# Designing a minibinder for a DUF4177 protein

The target is a DUF4177 domain-containing protein from Alphaproteobacteria.

Target sequence: MRLWEYRIKQYTYNLHDKNIQKRSRQNYEVEEILSDFGKEGYELVNVITEPILDDKYKNNGEFLRTFFLKKERI

Starting binder: MREVLDESFTRREFDRFLDRLFRRMVRAEIARRAGGGPLSAAEIAAIRRNFRRAFDDIRRRIERRLDARAERNRRRQ

Computed backbone of the complex, before any changes:
């Protein structure tokens, strides 16, 4: 049986940030996160993005992104 | 971007996290749709099946379940 180390990273982001470049910045930050994990030997299993809803179940531009990662231990 | 979580998990903890996430997303989708009126049992079941299929795919990736391509590239150490 192989041994795996599992890691979960979550962060929120908001599409309503005033910076006109926020979409490009968000993609850049995602690429940095994946690069850092790759340097540590982690593989990306999946990414799930879900809207953060208010008490009326409406989205105000805030999202939660969850990275599921694994690394095989020797 | 604001970090909420960055932790290592055992397999059991990882599976529990997936189960909580699955249940949260199903509940949120049911509630979101119910804003337009009550959902039938069939509609609720369809929502659950849709999310279950997506989460089963994640579980298969964790376990590296076989398909023709994954079998050729299998990395069991």
């Amino acid at each position: 049986m192989r041994l795996w180390e599992y890691r979960i990273k979550q962060y929120t982001y908001n599409l309503h940030d005033k910076n006109i470049q926020k979409r490009s910045r968000q993609n850049y930050e995602v690429e940095e996160i994946l690069s850092d994990f790759g340097k540590e030997g982690y593989e990306l299993v999946n990414v799930i993005t879900e809207p953060i809803l208010d008490d009326k179940y409406k989205n105000n531009g805030e999202f939660l992104r969850t990275f599921f990662l694994k690394k095989e231990r020797i | 971007m604001r970090e909420v979580l960055d932790e290592s998990f055992t397999r059991r903890e990882f599976d529990r996290f997936l189960d909580r996430l699955f249940r949260r997303m199903v509940r949120a989708e049911i509630a979101r749709r119910a804003g337009g009126g009550p959902l039938s049992a069939a509609e609720i079941a369809a929502i659950r099946r849709n999310f279950r299929r997506a989460f089963d795919d994640i579980r298969r990736r964790i376990e590296r379940r076989l398909d023709a391509r994954a079998e050729r590239n299998r990395r069991r150490q």

All structures and binding effects described here are computed predictions, not measurements.

## The binder's strand and helices

Trial 1. Binder Met1 rests against target Tyr11 and Glu29, and binder Leu21 against target Ile48 and Phe68; binder Gln77 has no lasting contact. How does binding shift, if at all, with M1S, L21T and Q77Y?

Result: Predicted binding shifts sharply downward, and no reliable bound arrangement emerges. Smaller, polar side chains at 1 and 21 may sacrifice hydrophobic packing. The starting binder remains the best design so far.

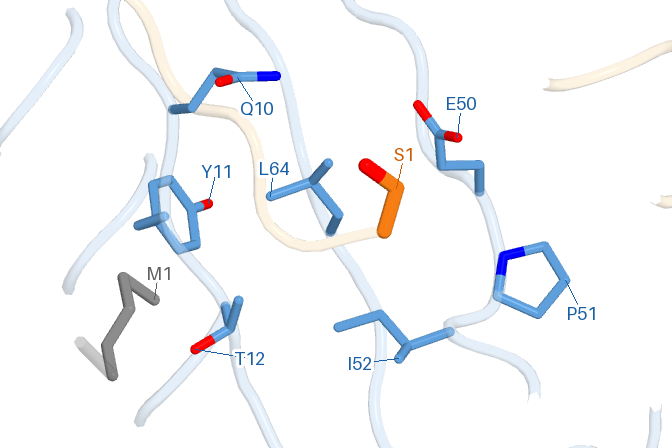
M1S overlaid on the earlier pose near target Gln10, Tyr11 and Thr12, with the old side chain gray, the new orange and target residues blue. Only one of the repeated predictions is pictured each time, with dashes for its possible hydrogen bonds; the text goes by what most predictions agree on, which may be fewer bonds.

Trial 2. Binder Arg24 forms a salt bridge with target Glu50. Do R24Q and the terminal replacement Q77L weaken binding?

Result: Yes, the prediction is much weaker, with the binder's placement uncertain. Neutral glutamine cannot keep the salt bridge, a plausible cause, though Q77L may contribute.

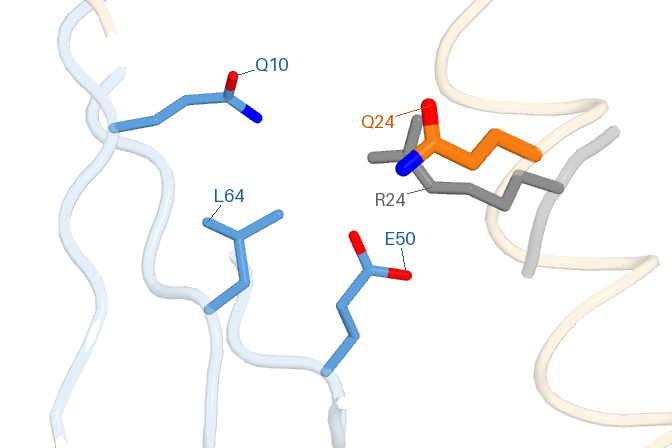
R24Q beside target Gln10, Glu50 and Leu64.

Trial 3. Binder Glu3 pairs with target Lys9, binder Leu5 contacts target Ile8 and Gln10, and binder Arg11 leans on target Tyr6. Which way do E3S, L5F and R11L move affinity?

Result: Downward; predicted affinity drops, and the complex is not reliably modelled. A lost charge pair or crowding by the new ring could be responsible.

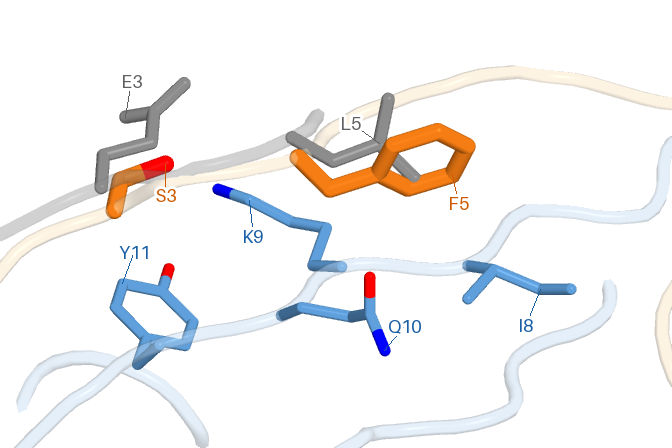
L5F and E3S along target Ile8, Lys9, Gln10 and Tyr11.

Trial 4. Binder Phe9 touches target Ile8 and pairs backbones with target Tyr6. The backbone of binder Ile62 hydrogen-bonds to target Lys70, while binder Arg75 has no stable partner. How does binding shift with F9W, I62L and R75L?

Result: It is predicted to fall steeply. Tryptophan may be too bulky, but there is no trustworthy pose to check this against.

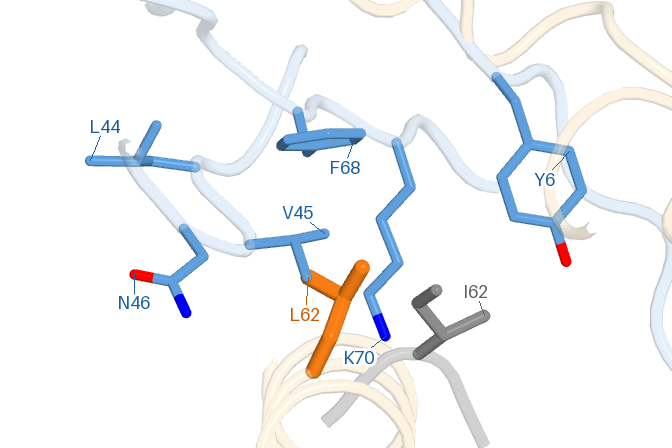
I62L overlaid on the earlier pose near target Tyr6, Val45 and Lys70.

Trial 5. Binder Glu3 and Asp6 both form salt bridges with target Lys9, and Asp6 also with target Arg7. Is binding weaker with E3L, D6A and, beside target Lys70, I62V?

Result: Yes, far weaker in the prediction, with no dependable pose. Removing both acids probably leaves these positive target residues without partners.

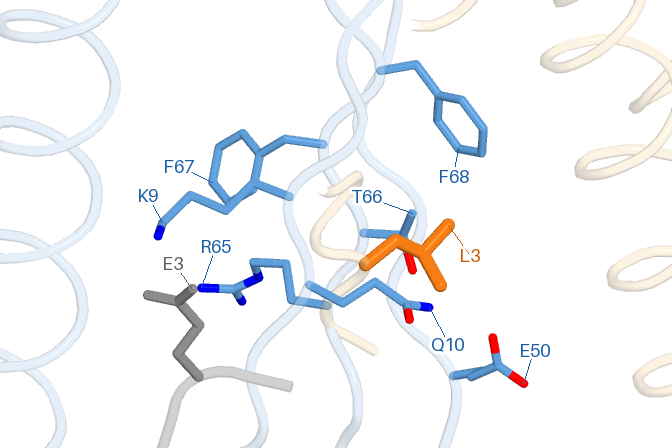
E3L overlaid on the earlier pose, with target Lys9, Gln10 and Thr66.

Trial 6. Binder Glu7 and Ile62 hydrogen-bond through their backbones to target Ile8 and Lys70, respectively. In which direction do E7R and I62G move affinity?

Result: Upward; predicted affinity rises greatly, and both replacements enter the best design so far. Binder Arg7 keeps the backbone bond, while target Tyr6 gains a bond from binder Gly62's backbone and packing from binder Phe9. Removing a side chain may let the second helix settle closer, though the charge reversal could also matter.

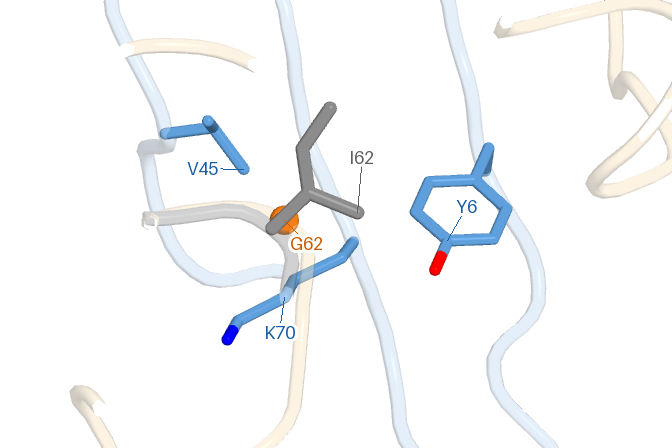
I62G near target Tyr6, Val45 and Lys70.

## Around target Ile8 and Phe68

Trial 7. Binder Glu3 and Arg24 pair with target Lys9 and Glu50, respectively, and binder Phe9 covers target Tyr6 and Ile8. What happens to binding with E3M, F9K and R24L?

Result: Computed binding shifts far downward, leaving no credible docking arrangement. Losing two salt bridges while placing a charge against hydrophobic surface is a likely explanation.

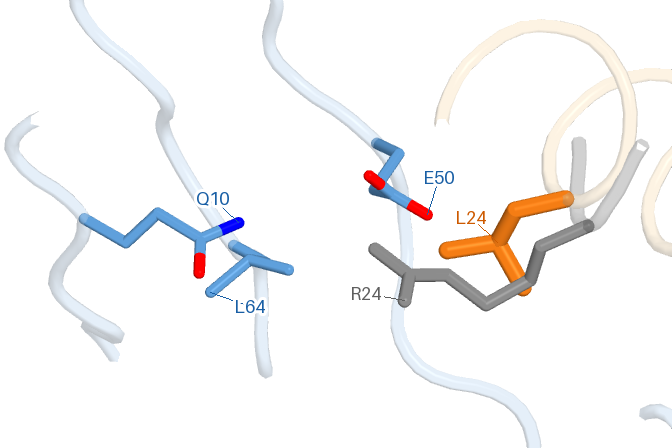
R24L overlaid on the earlier pose near target Gln10, Glu50 and Leu64.

Trial 8. Binder Glu3 pairs with target Lys9, binder Phe17 lies against target Ile8, Thr66 and Phe68, and binder Arg64 grazes target Trp4. Do E3K, F17Y and R64Y weaken binding?

Result: Yes, greatly, as modelled. Binder Lys3 rests on target Tyr11, binder Tyr17 trades target Thr66 for a hydrogen bond to target Gln10, and binder Tyr64 stays peripheral. Repulsion from target Lys9, or the cost of burying a hydroxyl, may outweigh that bond.

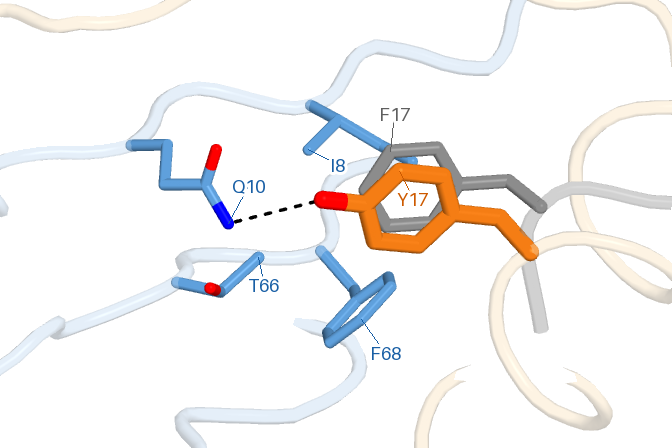
F17Y among target Ile8, Gln10, Thr66 and Phe68.

Trial 9. Binder Phe9 covers target Tyr6 and Ile8, binder Arg64 brushes target Trp4, and binder Asn73 makes no persistent contact. Which way does affinity go with F9Y, R64G and N73E?

Result: Upward; affinity is expected to rise, and all three replacements carry forward. Binder Tyr9 keeps the old contacts, Gly64 touches only lightly and Glu73 stays free. Some packing by binder Leu5 and Met25 disappears, so the contacts do not explain the gain.

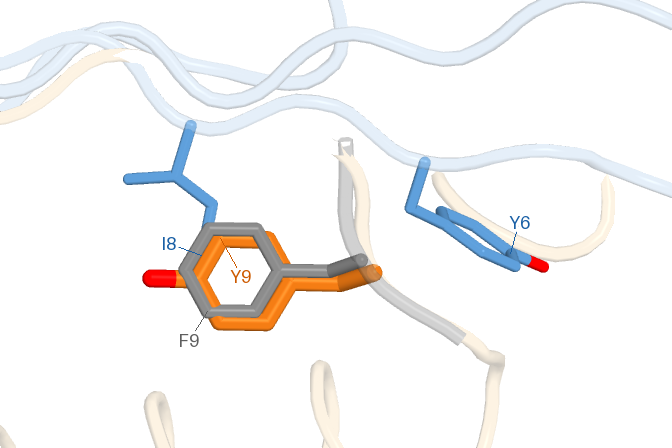
F9Y against target Tyr6 and Ile8.

Trial 10. Binder Phe17 and Leu18 share target Phe68, while binder Arg61 hydrogen-bonds to target Val45, Asn46 and Lys70. How does binding respond to F17Y, L18Y and R61F?

Result: Predicted binding drops sharply, and the binder moves. Its Tyr17 and Tyr18 hydrogen-bond to target Gln10 and Asn46, respectively, but its Phe61 loses hold and its Glu3 salt bridge breaks. The larger side chains may disturb the fit.

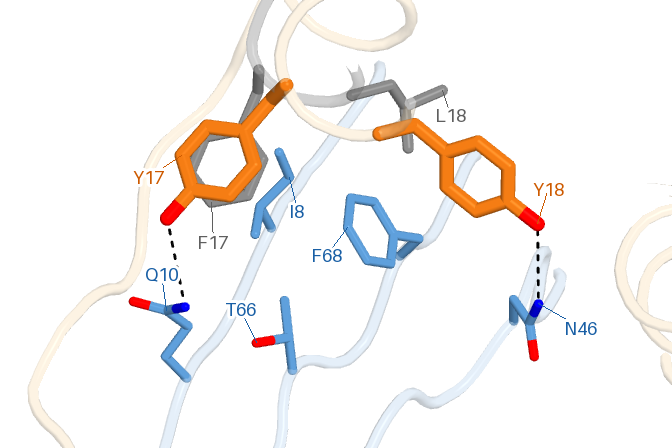
F17Y and L18Y near target Gln10, Asn46 and Phe68.

Trial 11. Binder Leu21 touches target Phe68, binder Gly62 bonds to target Tyr6, and binder Arg76 has no regular partner. Do L21I, G62A and R76I make a weaker binder?

Result: Not weaker; it is predicted to be stronger, in fact, and becomes the best design so far. Binder Ile21 reaches target Ile48, Thr66 and Phe68, while binder Ala62 keeps the backbone bond and Ile76 stays free. Binder Leu5 and Met25 regain packing. Isoleucine's branching may suit this patch, though its effect is not isolated.

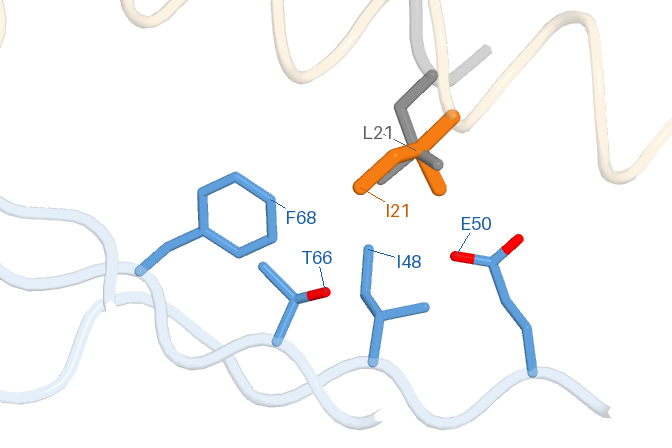
L21I among target Ile48, Glu50, Thr66 and Phe68.

## The paired strands and surrounding contacts

Trial 12. Binder Leu5 lies along target Ile8, Lys9 and Gln10, and binder Arg24 pairs with target Glu50. In which direction do L5I and R24K shift affinity?

Result: Neither; predicted affinity is about unchanged, and neither replacement is kept. Binder Ile5 loses packing but retains its backbone bond to target Gln10. Binder Lys24 preserves the salt bridge, suggesting that either positive side chain serves.

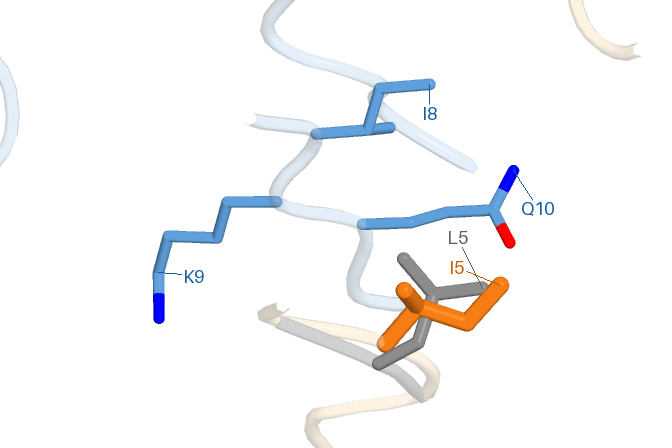
L5I beside target Ile8, Lys9 and Gln10.

Trial 13. Binder Asp6 bridges target Arg7 and Lys9, binder Tyr9 touches target Ile8, and binder Arg61 bonds to target Val45, Asn46 and Lys70. How does binding shift, if at all, with D6E, Y9F and R61V?

Result: It hardly shifts in the prediction, and the variant is set aside. Binder Glu6 keeps both bridges and reaches target Phe37, while binder Phe9 matches tyrosine's contacts. Binder Val61 retains the backbone bond and rests on target Val45, perhaps offsetting two lost hydrogen bonds.

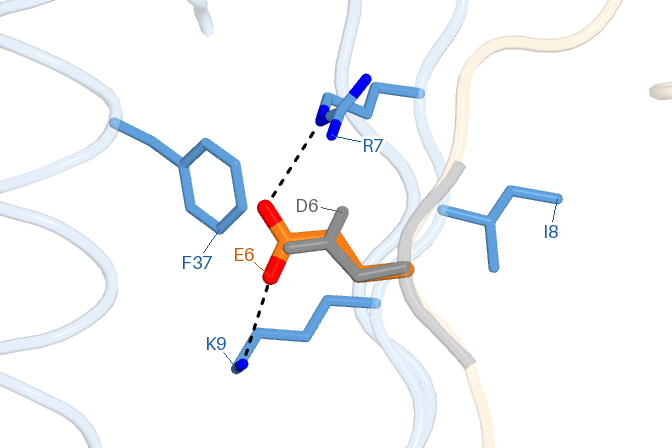
D6E near target Arg7, Lys9 and Phe37.

Trial 14. Binder Ile58 sits against target Asn46, and the backbone of binder Glu63 bonds to target Trp4. Is binding weaker with I58M and E63Y?

Result: Not weaker, just about equivalent as computed, and neither is adopted. Binder Met58 adds target Ile48, and binder Tyr63 meets target Tyr6. Hydrogen bonds lost at binder positions 11, 61 and 63 may cancel the extra packing.

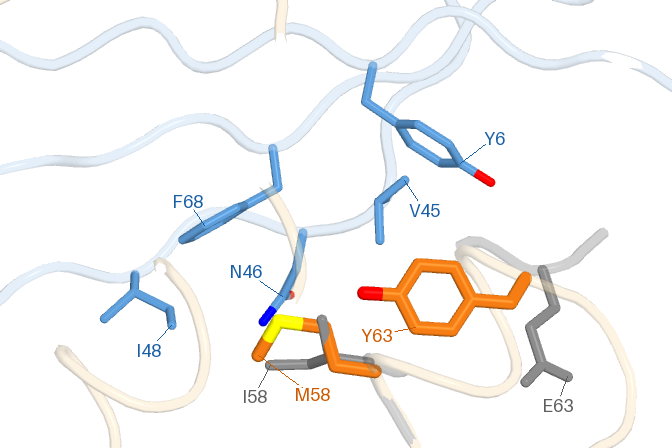
I58M and E63Y near target Tyr6, Asn46 and Ile48.

Trial 15. Binder Leu5, Asp6 and Arg7 run alongside target Arg7 through Gln10. Which way do L5M, D6E and R7W send affinity?

Result: Downward; predicted affinity drops greatly. Backbone pairing and salt bridges survive, although binder Arg11 loses its hydrogen bond to target Tyr6. The contacts explain little. Since D6E appears tolerated in trial 13, suspicion falls on the other two replacements.

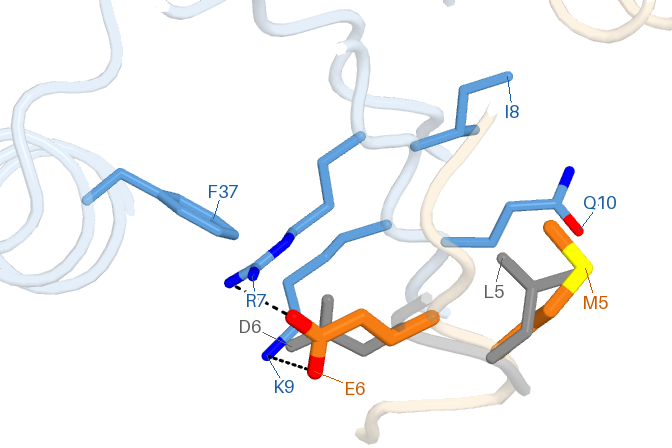
L5M and D6E along target Arg7, Ile8, Lys9 and Gln10.

Trial 16. Binder Glu3, Arg7 and Leu18 contact target Lys9, Ile8 and Phe68, respectively. How does binding change with E3Q, R7K and L18Q?

Result: Modelled binding shifts steeply downward. Binder Gln3 swaps the salt bridge for a hydrogen bond to target Tyr11, binder Lys7 keeps the backbone pairing, and binder Gln18 adds a bond to target Asn46. These bonds may not repay the lost charge pair and the polarity beside target Phe68.

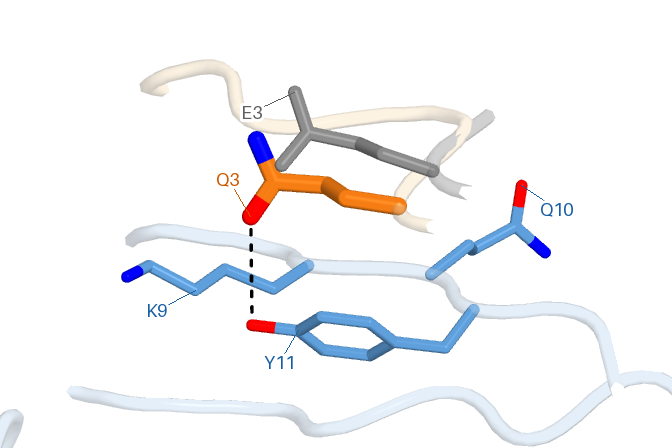
E3Q beside target Lys9, Gln10 and Tyr11.

Trial 17. Binder Phe17 covers target Ile8 and Phe68, and binder Arg24 pairs with target Glu50. Do F17M and R24I weaken binding?

Result: Yes, weaker binding is predicted. Binder Met17 keeps both partners, but binder Ile24 only skims target Glu50 and Pro51, and binder Val4 and Leu5 lose packing. The missing salt bridge again seems a likely contributor.

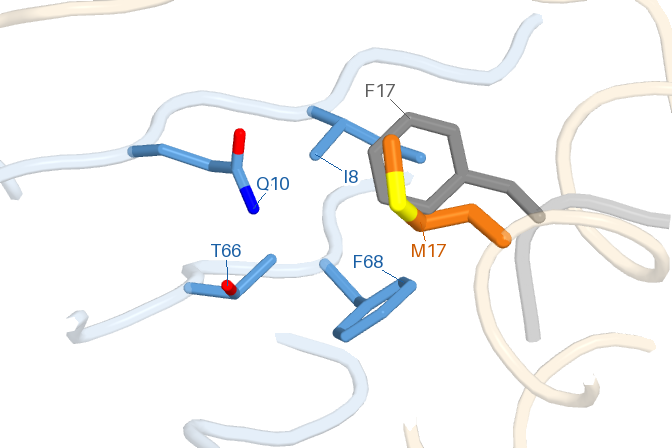
F17M among target Ile8, Gln10, Thr66 and Phe68.

## The whole interface

The best design overall comes from trial 11 and is predicted to bind far better than the start. It carries E7R, F9Y, L21I, I62A, R64G, N73E and R76I.

Final binder: MREVLDRSYTRREFDRFLDRIFRRMVRAEIARRAGGGPLSAAEIAAIRRNFRRAFDDIRRRAEGRLDARAERERRIQ

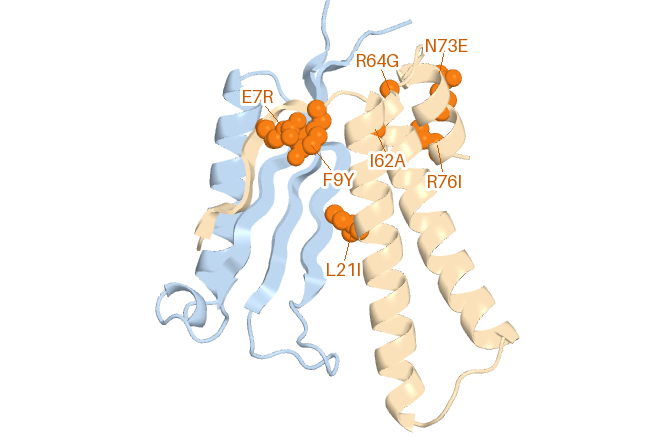
The final complex, with the target pale blue, the binder pale orange and side chains that differ from the start as orange spheres.

The predictions favor a binder strand that pairs backbones with target Tyr6, Ile8, Gln10 and Thr12. Beside it, binder Phe14, Phe17, Leu18, Ile21, Met25 and Phe55 cover the hydrophobic surface formed by target Ile8, Ile48 and Phe68. Complementary charges border this core: acids at binder positions 3 and 6 for target Lys9 and Arg7, and arginine or lysine at binder position 24 for target Glu50. Elsewhere on the binder, the favored designs have arginine at 7, phenylalanine or tyrosine at 9, and glycine or alanine at 62.

Because every trial combines replacements, each preference is an inference. With that caution, the predictions favor keeping the salt bridges and avoiding tryptophan or lysine at binder position 9. They also disfavor polar groups at binder positions 17, 18 and 21, even where these offer a new hydrogen bond.